The binder covered a patch of Cys-tRNA(Pro)/Cys-tRNA(Cys) deacylase from Peptostreptococcaceae that was made mostly of loops, with parts of helices and a strand alongside. The patch mixed aromatic and aliphatic side chains with lysines, acidic residues and exposed backbone. All structures and outcomes below are predictions, with no affinity measurements behind them.

Target sequence: MKTKKTNAMRILEEKNINYTAHEYDSKGFMSGTEVAGKVGFANERVFKTLVTQGEKEYYVFILPSDAELSLKKAAKLAGEKNIHMINPNDLKKVTGYIKGGCSPVGMRKEYKTFIHDSALNQETILVSGGALGCQVEIEPKTLIENFDIQAEDIIQ

Starting binder, an 86-residue minibinder: MKKEKIFSILEEAKERLSLSDEEFEEILKLAKEILVELGKAEKIEELEKELEFAYFEAANKFPQTEREAKRAVKKLEKIVRKFLNN

In silico complex, binder last:
Amino acid sequence: MKTKKTNAMRILEEKNINYTAHEYDSKGFMSGTEVAGKVGFANERVFKTLVTQGEKEYYVFILPSDAELSLKKAAKLAGEKNIHMINPNDLKKVTGYIKGGCSPVGMRKEYKTFIHDSALNQETILVSGGALGCQVEIEPKTLIENFDIQAEDIIQ
Amino acid sequence: MKKEKIFSILEEAKERLSLSDEEFEEILKLAKEILVELGKAEKIEELEKELEFAYFEAANKFPQTEREAKRAVKKLEKIVRKFLNN
Repeated sequence: MKTKKTNAMRILEEKNINYTAHEYDSKGFMSGTEVAGKVGFANERVFKTLVTQGEKEYYVFILPSDAELSLKKAAKLAGEKNIHMINPNDLKKVTGYIKGGCSPVGMRKEYKTFIHDSALNQETILVSGGALGCQVEIEPKTLIENFDIQAEDIIQ
Repeated sequence: MKKEKIFSILEEAKERLSLSDEEFEEILKLAKEILVELGKAEKIEELEKELEFAYFEAANKFPQTEREAKRAVKKLEKIVRKFLNN
């Protein structure tokens, strides 16, 4: 079944950004290795989007699905004393996306966004397309340049 | 029977390192039914809050590392055991 166009997809199309949508059977949670296998891509190309909260602001981090975010590095990059994962009850209100479908493109606001610099070693990467079971394949330089994303070392 | 079903779902989830929304809802439904049977219906709200928070906290990190997925299933199991005294 073809996924309906998401807010993320509409924004990519409005900006004339090339992307390929990949659909797979999604479960409530599953490993990044399983997602990579279902879409037919190497693990290094599958990225996840995590939303964090500092004192008064939210910050977005895009990192390999098989890696864990360093909250210490994240706080330093954000200029925050401390940073923590967003409360799950706030995700939809803050981003407009549901769990398992959080895209770095098309959130409710423009949040300061970082991507792990290994993305730049790949011709394309996969990030959530903004719906369960949907990944969008996009060139990382295009993603970074069009959405004001900073490439940094953010993983443990 | 209900308790056995819950732990069967959790055991399979540990092996797969995944858990569907449908499986989570089944765990929640059965756990609430057990609390009623035990005369502990007043604990249902707390059980639901803790289980939902743990499940959605894990889902917020989608897709998970294998370590994160395993920890999430173990956390759900711990919460179920806490409320069902197992």

In the starting model, the binder's third helix lay against target F29, M85, P88 and K99. The following loop, binder residues 62 to 65, ran past target M30, G32, V35 and K48, and the fourth helix met target F29, K48 and E68. Each mutant was made from the reference, the best design up to that point, and compared with it. The starting binder was the first reference, and all changes refer to binder positions.

## Mutant 1

F53Y/F62M/Q64L was predicted to stabilize the complex greatly, and it became the reference. In the third helix, Y53 rested on target P88 as the phenylalanine had. In the loop, the flexible M62 kept target F29, M30 and G100 but gave up the old ring's contacts with Y24 and V35. L64 lost the glutamine's hydrogen bond to the backbone of target M30, while keeping the main-chain bonds to M30 and G32 and the packing on F29. Leucine may suit that aromatic neighbor better than a polar amide does.

Elsewhere, binder L17 and N60 gained hydrogen bonds to the backbones of target S31 and P88, and binder R16 no longer lay near the like-charged target K27. Binder L19 lost its bond to target G28, and binder F56 left target P88. No single change could be credited with the gain.

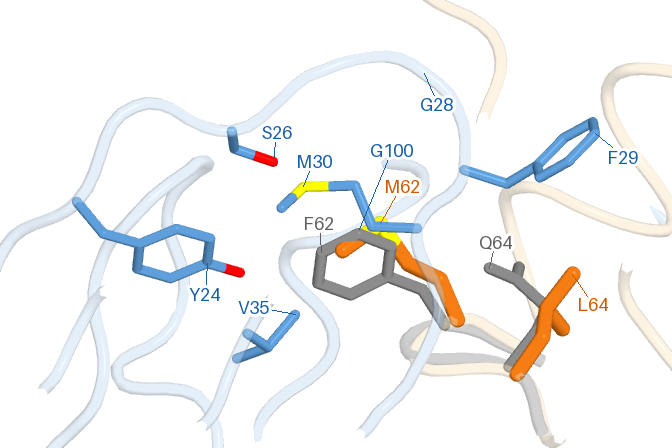
F62M and Q64L near target Y24, F29, M30, V35 and G100, with old side chains in gray, new ones in orange and target residues in blue. The close-ups each come from a single predicted structure, whose polar contacts are dashed; the text follows the consensus of the predictions, so the two can differ.

## Mutant 2

P63L/E68P was predicted to destabilize the complex severely and was discarded. No reliable binding pose emerged, so only the old contacts offered clues. Binder P63 had nestled against target G32, V35, K48 and S65, with its backbone hydrogen-bonded to K48. Binder E68 had formed a salt bridge with the same lysine. Leucine would loosen the loop's backbone, while proline at 68 would remove the charge and could distort the fourth helix.

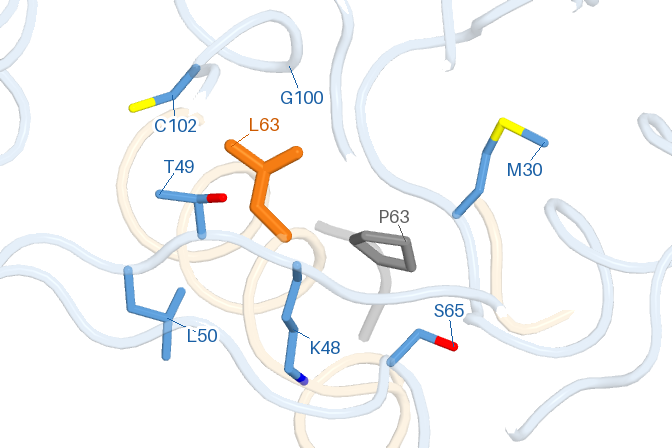
P63L laid onto the reference pose, near target M30, K48, L50 and S65.

## Mutant 3

For L17I/E57Q/L64R, the prediction was a strong destabilization, and the reference stayed. The model could not place this mutant with confidence. Binder L17 had packed on target S31 and paired with its backbone, an arrangement that the branched isoleucine might strain. Binder E57 had only grazed target P88. Arginine at 64 would bring a positive charge to where leucine had met target F29, not far from target K48.

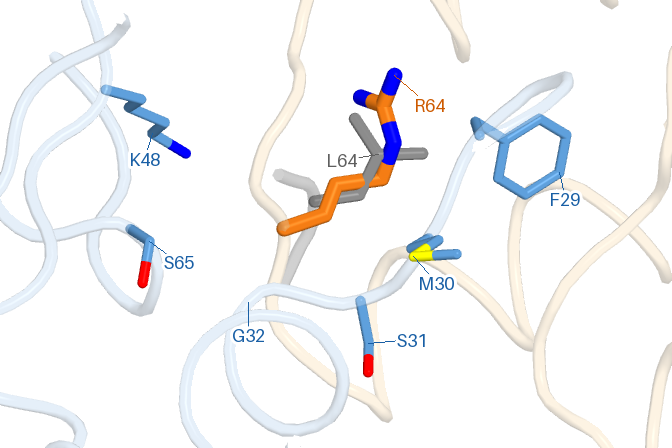
L64R near target F29, M30, G32 and K48.

## Mutant 4

F56D/E77K was predicted to stabilize the complex and was carried forward as the reference. Binder F56 had simply leaned on target K99. The aspartate kept that contact, added a salt bridge to the lysine and also touched target P88. Position 77, in the fourth helix, had no lasting contact with the target before or after.

Binder N60 lost its hydrogen bond to target P88 and its contact with L91, and binder V73 left target F29. The new charge pair was the likeliest source of the gain, although an indirect effect of E77K could not be excluded.

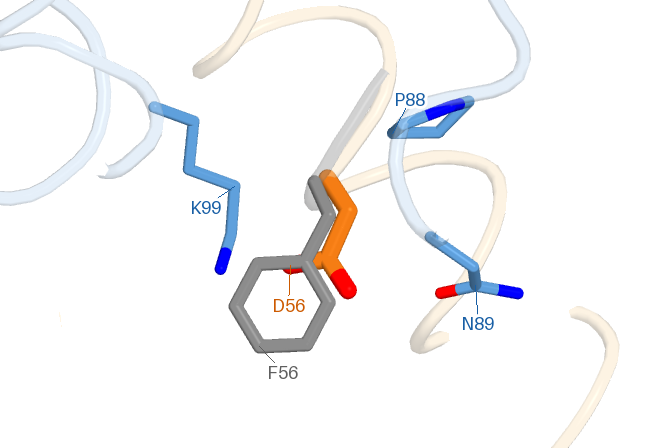
F56D beside target P88, N89 and K99.

## Mutant 5

A large destabilization of the complex was predicted for R16Y/Y55S, which was dropped. Position 16, in the first helix, only brushed target E34 with either side chain. In the third helix, Y55 had packed on target F29, whereas the small, polar serine made no lasting contact. Binder A59 also lost target K99, although binder N60 gained a hydrogen bond to the backbone of target I86. The loss of ring-to-ring packing was a plausible cause.

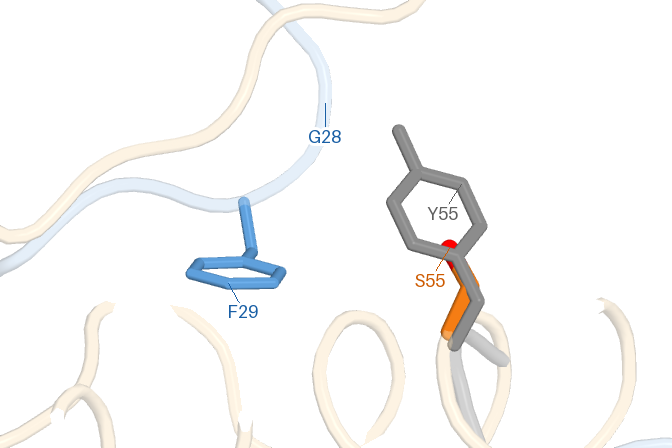
Y55S beside target G28 and F29.

## Mutant 6

P63V/E68D/A72V was predicted to destabilize the complex sharply and was not kept. Its position on the target was uncertain. Valine removed the proline that had fitted against target V35, K48 and S65. Aspartate preserved the charge at binder position 68 but might be too short to reach target K48. In the fourth helix, A72 had touched target F29, where a larger, branched residue might not fit.

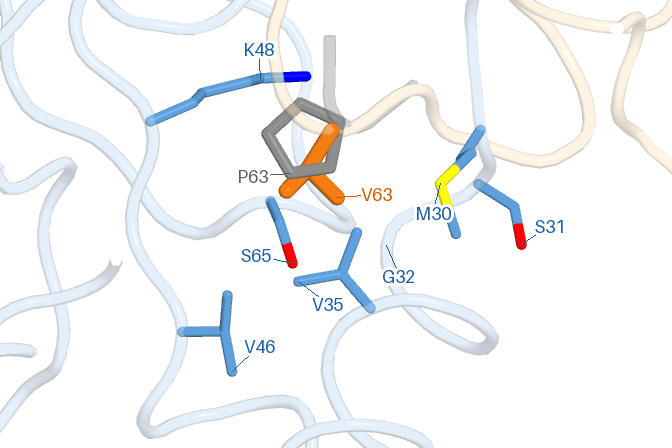
P63V laid onto the reference pose, near target G32, V35, K48 and S65.

## Mutant 7

With D56Y/K61Y/L64Y, the complex was predicted to be much less stable, so the reference was unchanged. No dependable pose was found. Tyrosine at 56 could not form the salt bridge to target K99. The other rings replaced binder K61, which had lain across target L50 and M85, and binder L64, next to target F29. Their bulk may have kept the loop from reaching the target's backbone.

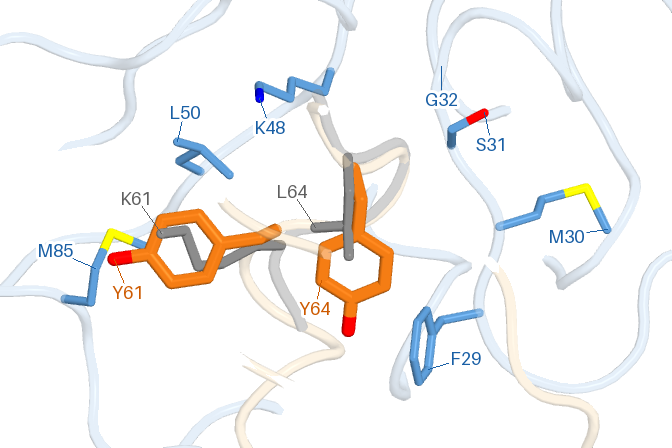
L64Y and K61Y near target F29, M30, K48, L50 and M85.

## Mutant 8

L17F/Y55V/K61I was set aside, as it was predicted to destabilize the complex heavily. The model settled on no clear binding arrangement. Phenylalanine added bulk where binder L17 had met target S31, and valine removed the ring that had packed on target F29. Isoleucine at 61 might seem a good partner for the nonpolar target L50 and M85, but it is shorter than lysine and less suited to a helix. Any of these changes could have been responsible.

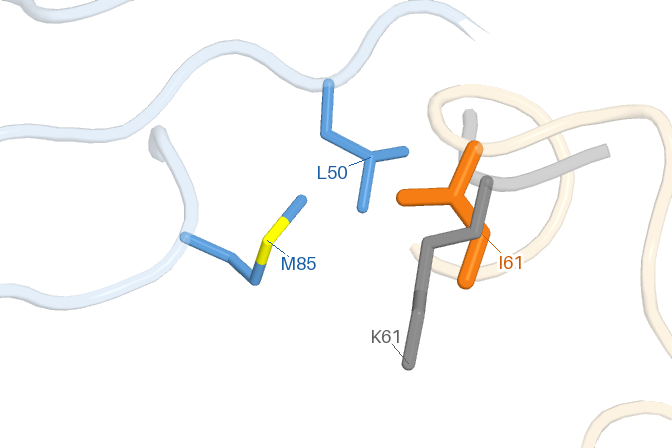
K61I beside target L50 and M85.

## Mutant 9

L19I/P63A/R67K was predicted to cost the complex a great deal of stability and went no further. It lacked a trustworthy pose. Binder L19 had both packed on target F29 and bonded to its backbone, and binder R67 had formed a salt bridge with target E68. Isoleucine and lysine preserved the broad chemistry of those positions. Alanine, however, lacked the ring of P63, and its small size suggested that crowding was not the only risk in replacing this proline.

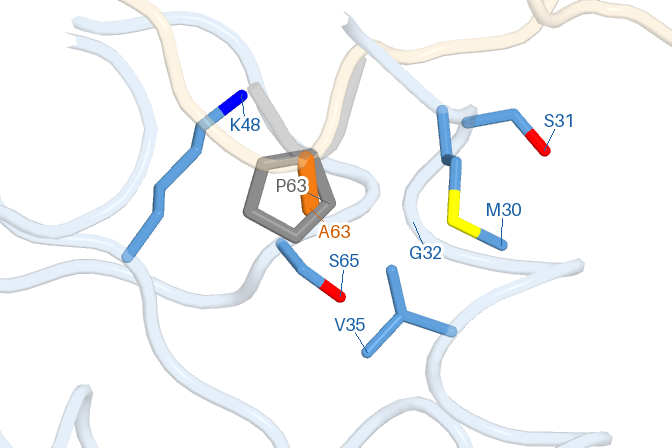
P63A near target G32, V35, K48 and S65.

## Mutant 10

The modelled effect of D56E/E57P/M62F was to destabilize the complex strongly, and the reference stood. There was no convincing pose to inspect. Glutamate kept the charge facing target K99. Phenylalanine, replacing the methionine on target F29, M30 and G100, had already been accommodated in the starting binder. That left proline as the main suspect: position 57 hardly met target P88, but a proline there could kink the third helix.

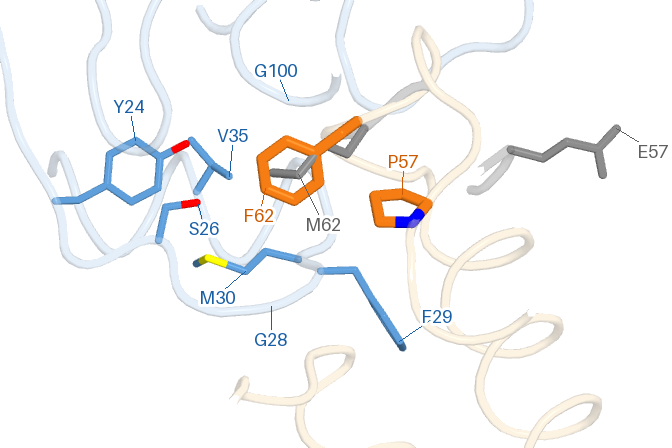
M62F and E57P, shown with target Y24, F29, M30, V35 and G100.

## Mutant 11

P63Y/R71A was predicted to destabilize the complex substantially and was rejected. Binder Y63 kept the contacts with target V35, K48 and S65 and the backbone bond to K48. It lost G32 but reached target Q135 with a new hydrogen bond. In the fourth helix, alanine removed the salt bridge from binder R71 to target E68.

Binder M62 also shifted, losing its packing on target F29 and M30 while gaining Y24 and a backbone bond to M30, and binder D56 no longer packed on target K99. The new contacts apparently did not make up for the rearranged loop, the missing salt bridge, or both.

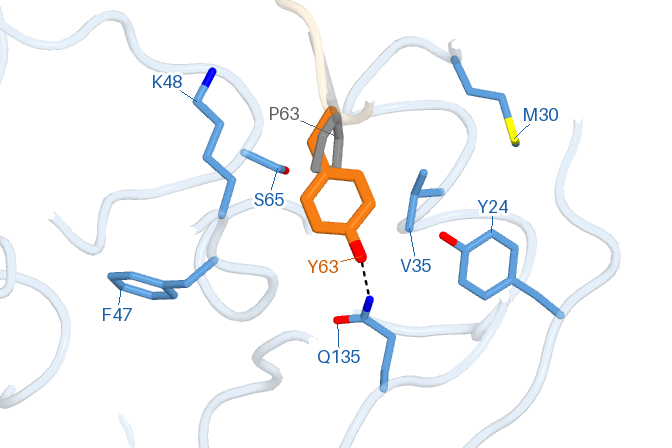
P63Y near target V35, K48, S65 and Q135.

## Mutant 12

S20I/E68K/A72V led to a steep predicted drop in the stability of the complex and was not retained. It could not be positioned reliably. Isoleucine enlarged a small loop residue that had touched target K27, and valine again added bulk beside target F29. Lysine at binder position 68 could pair with the nearby target E68, but it would face target K48 with a like charge in place of the old salt bridge.

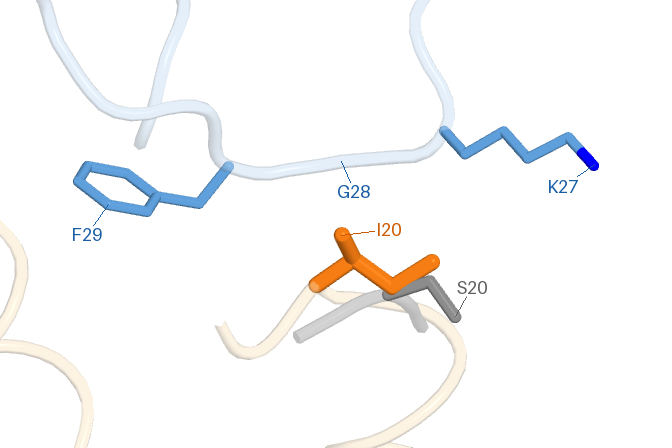
S20I beside target K27, G28 and F29.

## Mutant 13

E22Q/Y55F/L64D was predicted to destabilize the complex markedly, leaving the reference in place. Its binding arrangement was unresolved. Binder E22, in the second helix, had scarcely reached target K27, and phenylalanine at 55 kept a ring to offer target F29. The most drastic change was L64D, which put a short, charged group where leucine had packed on that same target residue. Shielding a carboxylate from water there would probably be costly.

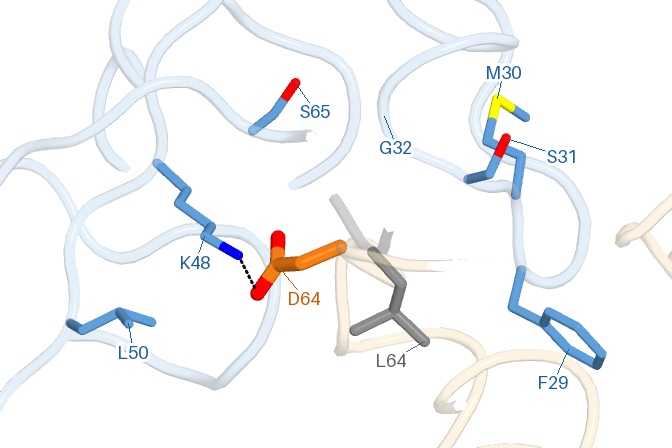
L64D near target F29, M30, G32 and K48.

## Mutant 14

Y55F/E57N/A59K was predicted to stabilize the complex, and it took over as the reference. All three changes lay in the third helix. Binder F55 kept target F29 and added G28, while binder N57 packed on target P88, which the glutamate had only skimmed. Binder K59 exchanged the alanine's contact with target K99 for one with G28 and kept the backbone bond to G100. Binder S18 gained a hydrogen bond to target E34, and binder N60 gained one to the backbone of target I86.

Closer packing along the helix may explain the gain, though no change was tested alone. Y55F had also been part of mutant 13, so it was unlikely to have been the main problem there.

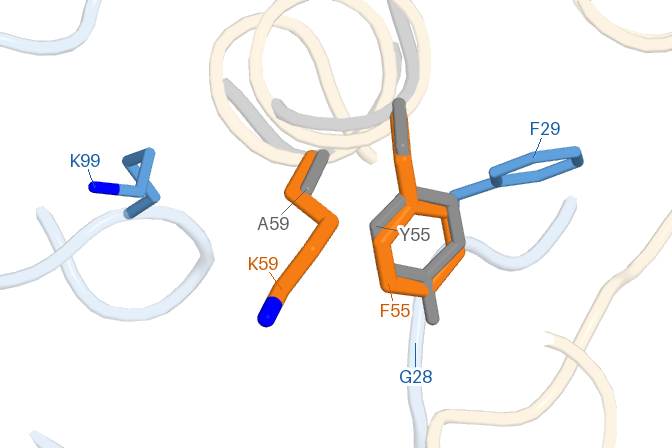
A59K and Y55F beside target G28, F29 and K99.

## Mutant 15

E22K/F55L/L64E was predicted to destabilize the complex severely and was discarded. The model gave it no well-defined pose. Binder E22 had made no lasting contact in the reference. Leucine at 55 removed the ring that had covered target G28 and F29, and glutamate at 64 again put a charge beside F29. Both changes may have weakened the packing around this one target residue.

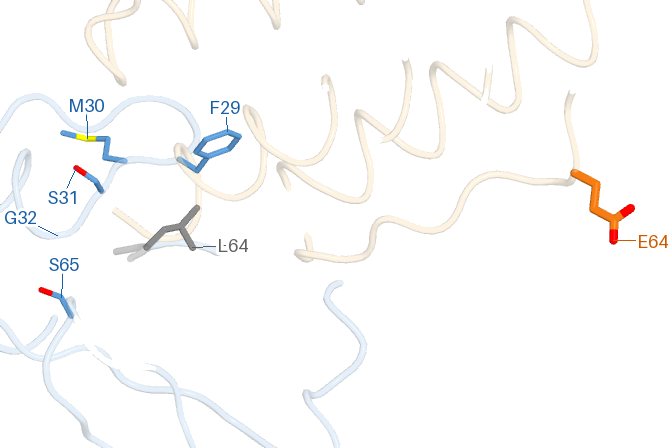
L64E laid onto the reference pose, near target F29, M30, G32 and S65.

## The resulting design

Mutant 14 was the best design overall. It carried F53Y/Y55F/F56D/E57N/A59K/F62M/Q64L/E77K, had a confidently modelled interface and was predicted to form a far more stable complex than the starting binder.

Final sequence: MKKEKIFSILEEAKERLSLSDEEFEEILKLAKEILVELGKAEKIEELEKELEYAFDNAKNKMPLTEREAKRAVKKLKKIVRKFLNN

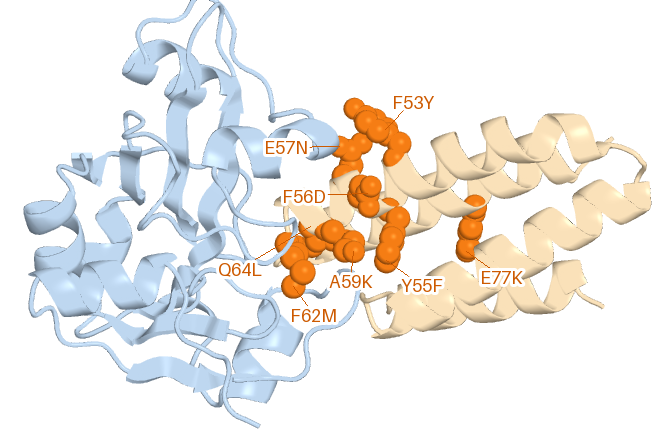
The final complex, with the target in pale blue, the binder in pale orange and side chains that differ from the start as orange spheres.

## What the target asks of a binder

The predictions favored a nonpolar surround for target F29, supplied by binder L19, F55, A58, L64 and A72, with an aromatic ring at 55 and leucine at 64. They also favored a loop with M62 on target M30 and G100, and P63 against target V35, K48 and S65. Backbone hydrogen bonds from binder positions 17, 19, 59, 63 and 64 held this arrangement against the target.

Around that core, the preferred design placed binder Y53, N57 and N60 on target P88, and binder D56 beside target K99, although their salt bridge was not evident in the final model. It paired binder E68 with target K48, and binder R67 and R71 with target E68.

The predictions argued against replacing binder P63 or E68, losing the ring at 55, putting a charged or aromatic residue at 64, enlarging A72, or introducing proline within the contacting helices. Because every mutant combined several changes, these preferences rest on recurring patterns and chemical inference, and are firmest at positions tried repeatedly.